The target was acylphosphatase from Actinomycetota.

Target sequence: MLAVRIVVTGRVQGVGFRWWAQNTARALGLAGKVRNLPDGSVEIIAQGEPDAVRRLLRFTIEQPPTTGRPGWVDDYDLTWPEPIPGRIGFSAN

Starting nanobody (VHH), numbered sequentially along the chain: QVQLVESGGGLVQVGGSLRLSCVVSGSISTIVEMGWYRQAPGKRREMVADIIGGSSTSYAGSVKGRFTISRDNAKKTSYLQMNNVKPEDTGVYYCRLYLRSEYWGQGTQVTVSS

Predicted complex (target, then binder):
Amino acid sequence: MLAVRIVVTGRVQGVGFRWWAQNTARALGLAGKVRNLPDGSVEIIAQGEPDAVRRLLRFTIEQPPTTGRPGWVDDYDLTWPEPIPGRIGFSAN
Amino acid sequence: QVQLVESGGGLVQVGGSLRLSCVVSGSISTIVEMGWYRQAPGKRREMVADIIGGSSTSYAGSVKGRFTISRDNAKKTSYLQMNNVKPEDTGVYYCRLYLRSEYWGQGTQVTVSS
């Protein structure tokens, strides 16, 4: 079980980014959430199997995208929180 | 730009130990993955060890239980502790990282002698 917090900057709000992130995380079997932050960035918190977390992370930060990810990611930041036991589902706020 | 500098390679006797280091420098985003690959003459470059986050590790079967990868995120450094080395561990060891694409070091030679 691995957890990650990803914050991406760029043209990432108002472009369908959160919908893409939710659908992608669900397809990978990840639990967590995605939300817009007040500074214009997007925050993703995801947890699950390390390979699935790795895939979501790579898809999220790559530029240009290979997965139909909308927008344009200028930069990102990562932190590695402890997984929350029993967390299920992936929401978009 | 991103630069990777490997160190710690050299000559080591069978059964001995060696510690490789890879320091990442440059104005960069947070490093996603760090790892070590190796290449013996006439063979393909193969994965040795990989680490994502602070502690999620994986190893090639041939080194499992003998090698340990770790990383210090604050120092942007990965380490490969090689214990109980065997002749088949001889090769050029490459530091690898991923942050938006793959980056490779120039490699450091490890030679295991009997």

All binding effects were predicted by evaluating computer-built models of the interface, so neither the structures nor the outcomes were measured.

## Mutant 1: T30R

T30R, in the binder's CDR1, left predicted binding essentially unchanged. Threonine had hydrogen-bonded to target D77 and rested against L78, on a strand of the target. Arginine traded these contacts for a salt bridge to D75 and packing on Y76, while keeping the backbone hydrogen bond to Y76. Binder S29 shifted from D75 and Y76 to D77 and L78, so the gains and losses may have cancelled. The starting design remained the parent sequence.

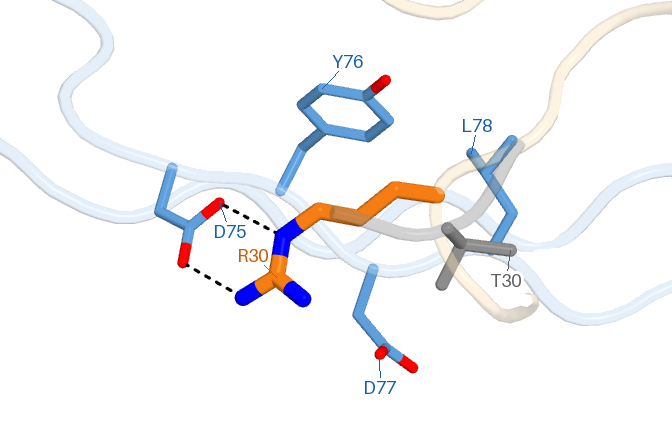
T30R near target D75, Y76, D77 and L78, with the old side chain in gray, the new one in orange and target residues in blue. The close-ups each come from a single predicted structure, whose polar contacts are dashed; the text goes by what most predictions agree on, which may be fewer bonds.

## Mutant 2: Y98F

Predicted binding was weaker with Y98F in CDR3. Both rings lay against R58 on a target helix, and the only contact lost was elsewhere, between binder I52 and target L2. The missing hydroxyl may have mattered in this charged neighborhood, but the contacts did not show how. Y98 was retained.

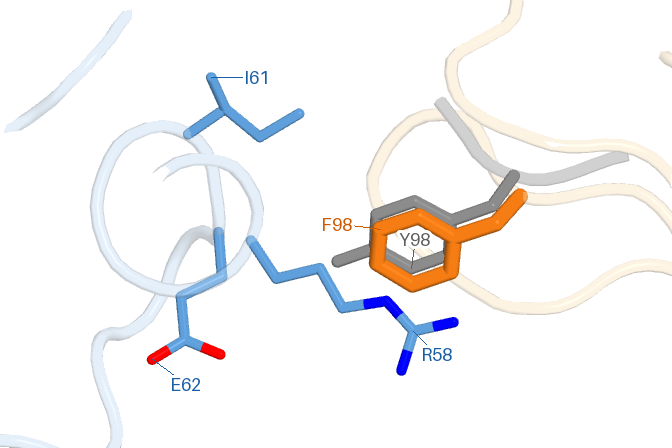
Y98F with target R58, I61 and E62.

## Mutant 3: E33K

The CDR1 replacement E33K was computed to be strongly unfavorable. Glutamate had packed against target R54 and formed salt bridges with both R54 and R58. With lysine, the complex could not be modelled reliably. A positive charge facing these arginines probably turned attraction into repulsion, and the mutant was discarded.

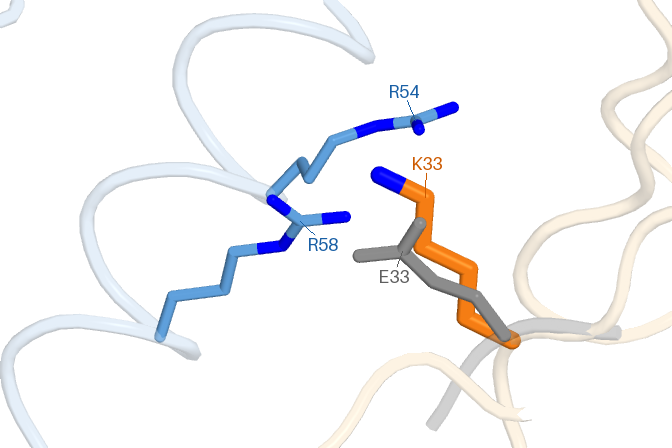
E33K, laid onto the parent sequence's pose, with target R54 and R58.

## Mutant 4: D50E

D50E, in CDR2, made no appreciable difference to predicted binding. Aspartate had formed a salt bridge with target R54, whereas the longer glutamate only grazed that residue. The contacts did not explain why this loss was tolerated, although the negative charge did stay near the arginine. The parent sequence kept D50.

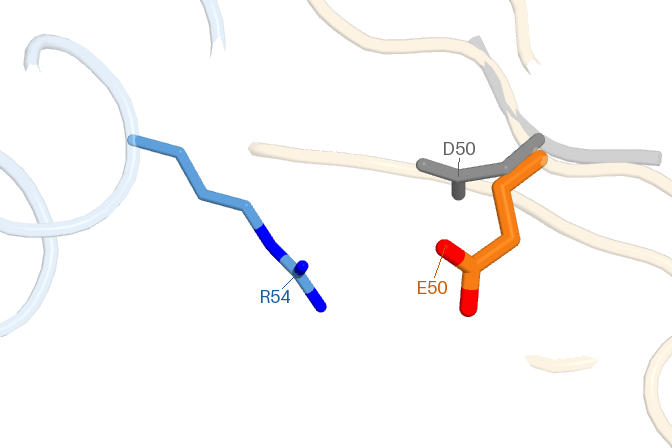
D50E beside target R54.

## Mutant 5: E33D

With E33D, predicted binding was stronger. Aspartate made the same contacts as glutamate, packing on target R54 and pairing with R54 and R58, so the contacts alone did not account for the gain. A shorter acid has less flexibility to lose on binding and may have held its charge in a better position. This mutant became the parent sequence.

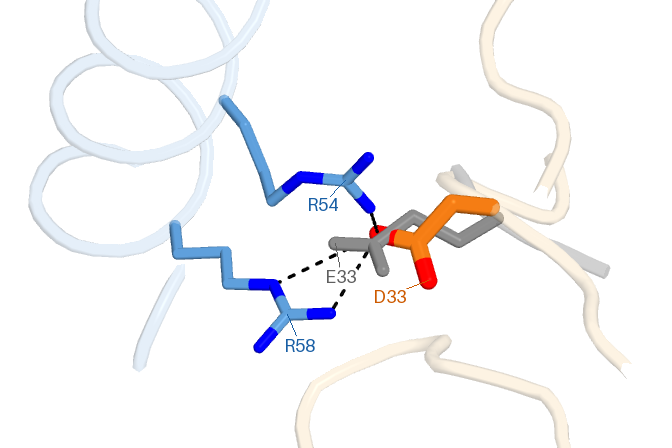
E33D with target R54 and R58.

## Mutant 6: I31M

I31M in CDR1 gave much weaker predicted binding. Isoleucine had only brushed target L78, and methionine made no consistent contact with the target. Around it, binder S29 and T30 lost their contacts with target Y76, including the backbone hydrogen bond, and binder I52 left L2. New packing by binder V32 on L78 and L99 on Y76 did not compensate. The branched isoleucine probably helped shape the loop, and it was kept.

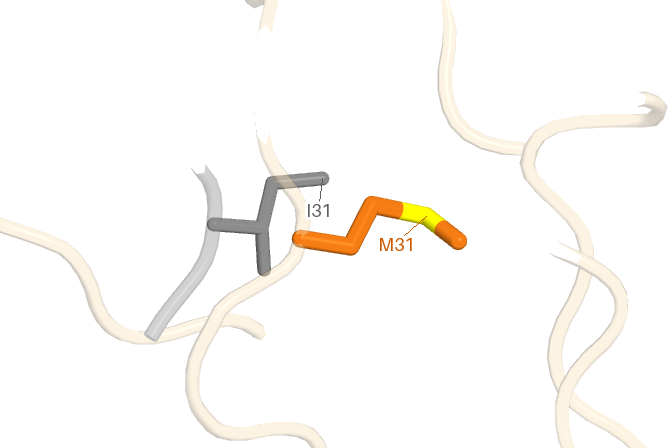
I31M, with no target residue close enough to be drawn.

## Mutant 7: T30I

T30I was computed to be unfavorable. In the parent sequence, threonine packed on target L78 and its backbone bonded to Y76, but isoleucine had no lasting target contact. Binder V32 moved from target L57 toward L78 and W80, while binder S29 lost Y76 and I52 lost L2. A side chain that is both β-branched and wholly nonpolar may have pushed CDR1 out of place along the strand. The replacement was not carried forward.

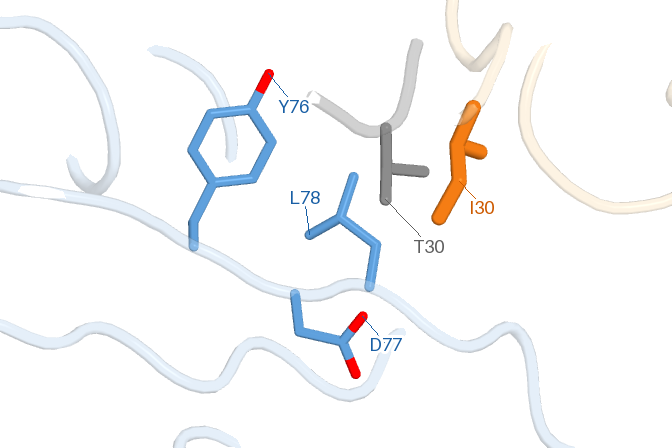
T30I near target Y76, D77 and L78.

## Mutant 8: G53D

Predicted binding was far weaker after G53D in CDR2. Glycine had sat at the edge of contact with W80, in a target loop, and the mutant yielded no dependable bound model. Aspartate may have crowded the tryptophan or strained a backbone shape that suited glycine. The parent sequence was unchanged.

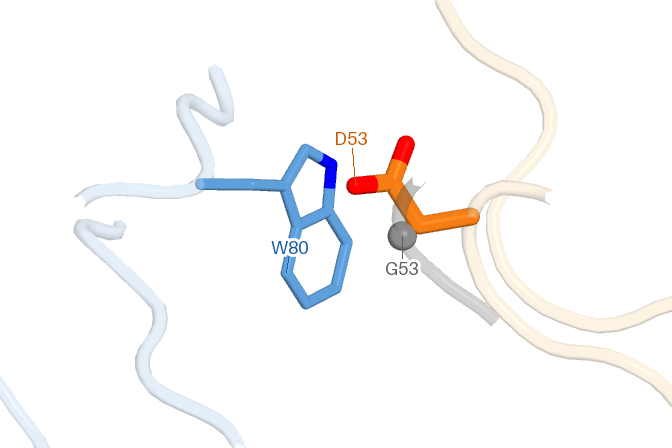
G53D next to target W80.

## Mutant 9: D50E

D50E, now made in the parent sequence carrying D33, weakened predicted binding. Glutamate preserved the salt bridge to target R54, but binder D33 no longer packed against that arginine. Since the same replacement had been neutral alongside E33, the two acids appeared to be coupled through R54, with the preferred length of one depending on the other. D50 stayed.

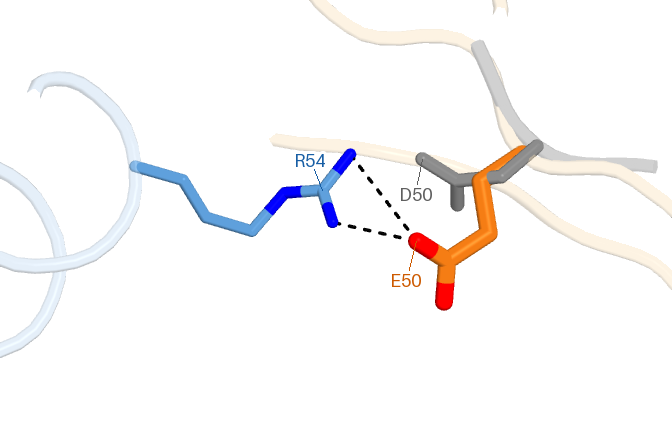
D50E with target R54.

## Mutant 10: G53S

The G53S mutant was predicted to bind more weakly. Serine packed against target W80, which glycine had hardly reached, and binder R100 gained contact with target V73. However, binder D33 lost its packing on R54. Together with G53D, this suggested that even a small side chain here disturbed the fit of the loop. Glycine was retained.

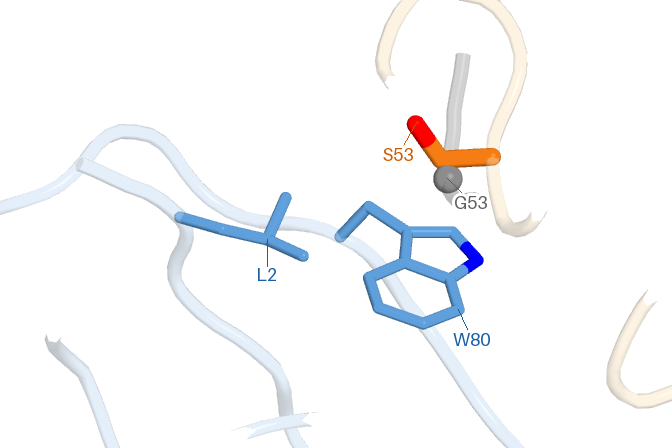
G53S with target L2 and W80.

## Mutant 11: L99S

L99S, in CDR3, was computed to be favorable. Leucine had bonded to target Y76 through its backbone, with no steady packing by its side chain. Serine hydrogen-bonded to Y76 through its side chain, and binder T30 gained packing on the same tyrosine. A small polar residue probably suited this spot better than an underused hydrophobic one. The parent sequence now carried E33D/L99S.

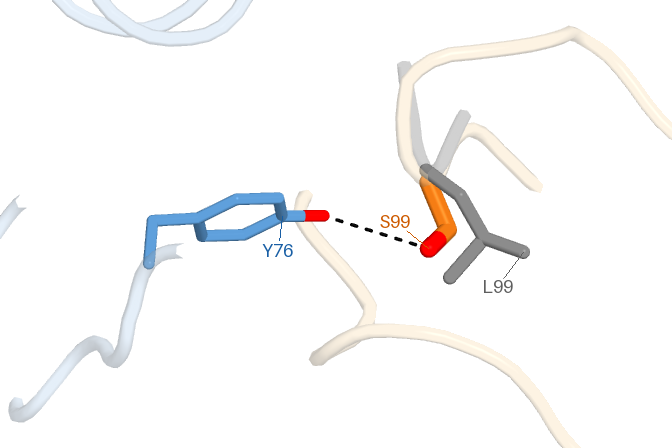
L99S beside target Y76.

## Mutant 12: R100Y

Predicted binding became much weaker with R100Y in CDR3. Arginine had hydrogen-bonded to the backbone of target I61, V73 and D74 and packed on I61 and Y76, linking helix and strand. Tyrosine kept only the bond to V73 and the packing on Y76. Its rigid ring and lone hydroxyl presumably could not match the reach and multiple hydrogen-bond donors of arginine. The mutant was dropped.

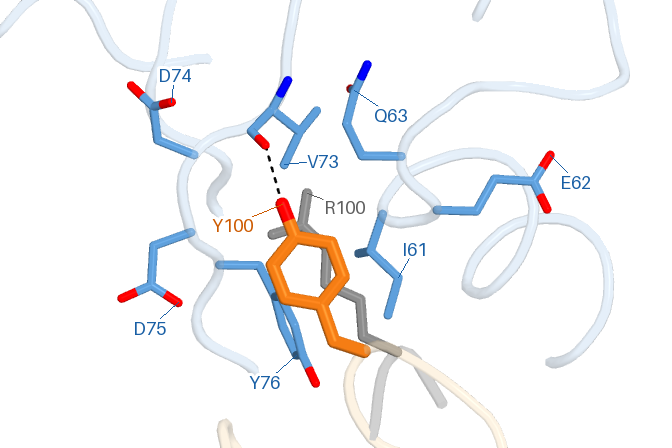
R100Y with target I61, E62, Q63, V73, D74, D75 and Y76.

## Mutant 13: D50W

D50W proved highly unfavorable in the computation. Tryptophan lay against target P50, D51 and R54, but the salt bridge to R54 was gone. In CDR3, contact with target I61 passed from binder R100 to Y98. The extra surface apparently could not make up for removing the negative charge and fitting a bulky ring beside the arginine. The parent sequence again kept D50.

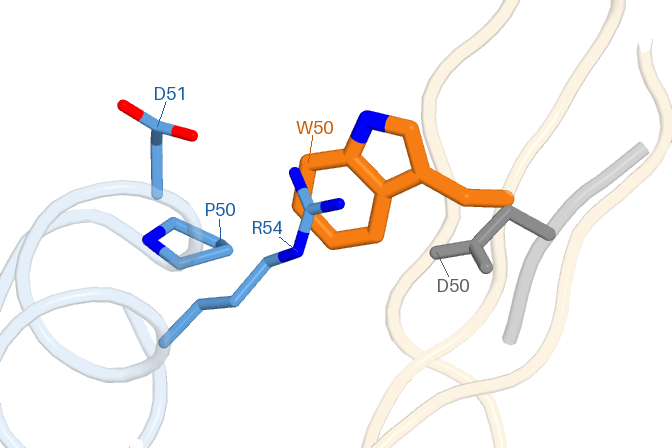
D50W with target P50, D51 and R54.

## Mutant 14: T30N

Predicted binding stayed about level with T30N. Asparagine retained threonine's backbone bond to target Y76 and its packing on Y76 and L78. It added contact with D77 and hydrogen bonds to the backbone of Y76 and L78, while binder S29 lost its packing on Y76. That loss, or the cost of stripping water from the amide, may have offset the new bonds. The replacement was not adopted.

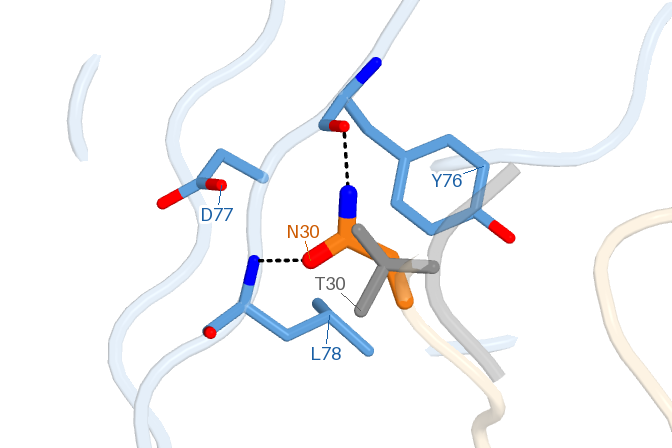
T30N alongside target Y76, D77 and L78.

## Mutant 15: T30F

T30F was computed to be roughly neutral. Like threonine, phenylalanine kept the backbone bond to target Y76 and packed on Y76 and L78, and it also reached D77. Binder I52 and S56 gained contact with target P50. The position evidently had room for a large side chain, but the added packing brought no predicted benefit. The parent sequence stood.

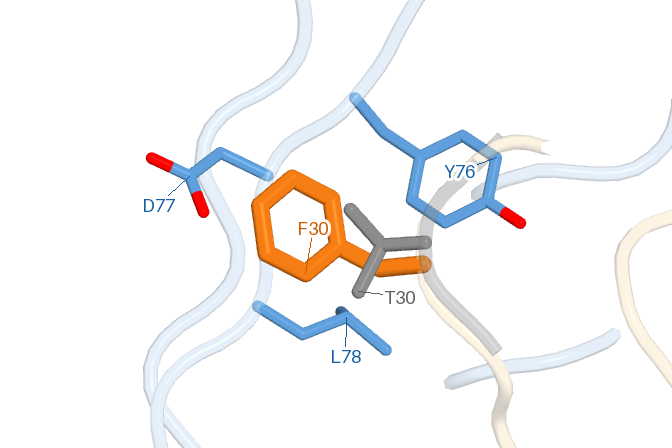
T30F with target Y76, D77 and L78.

## Mutant 16: T30S

T30S strengthened predicted binding. Serine kept threonine's contacts with target Y76 and L78, and added packing on D77 and hydrogen bonds to D77 and the L78 backbone. Elsewhere in the binder, S29 bonded to target D75, S56 met P50, and R100 gained a backbone bond to Y76 while losing its packing on I61. Removing the methyl group may have let the hydroxyl and the loop settle closer to the strand. This mutant became the parent sequence.

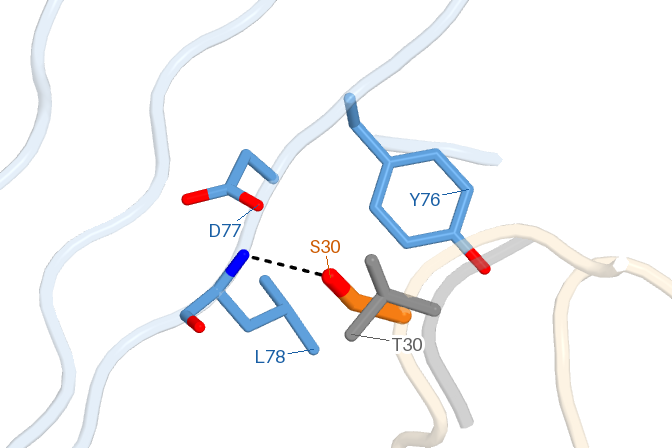
T30S with target Y76, D77 and L78.

## The overall best design

The best design carried T30S/E33D/L99S. Its predicted binding was much stronger than that of the starting nanobody, and its interface was modelled with confidence.

Final sequence: QVQLVESGGGLVQVGGSLRLSCVVSGSISSIVDMGWYRQAPGKRREMVADIIGGSSTSYAGSVKGRFTISRDNAKKTSYLQMNNVKPEDTGVYYCRLYSRSEYWGQGTQVTVSS

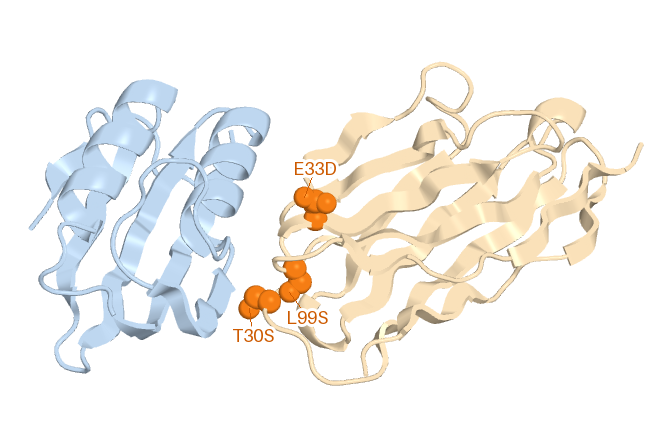
The final complex, with the target in pale blue, the binder in pale orange and the side chains that differ from the start as orange spheres.

## What the target wanted from a binder

At the target helix bearing R54 and R58, the predictions favored short acids at binder positions 33 and 50. Both aspartates paired with R54 in the final model, although D33 no longer bridged to R58. Lysine at 33 and tryptophan at 50 were strongly disfavored, as was, to a lesser degree, glutamate at 50 once D33 was present. Against R58, tyrosine at binder position 98 was preferred to phenylalanine.

Along the target strand from V73 to L78, the predictions favored hydrogen bonding, with serines at binder positions 30 and 99 and arginine at 100 to reach the backbone of target I61, V73 and D74. Tyrosine was a poor substitute for that arginine. Position 30 tolerated arginine, asparagine and phenylalanine, all of which kept the backbone bond to target Y76, but not isoleucine, which lost it.

Binder V32 on target L57, and binder I52 on target L2, R54 and W80, supplied nonpolar packing, though neither was varied. The predictions also favored keeping binder I31 and G53, which hardly touched the target but probably shaped their loops. Extra contacts were not enough on their own, and replacements that loosened the hold on target R54 or Y76 often weakened predicted binding.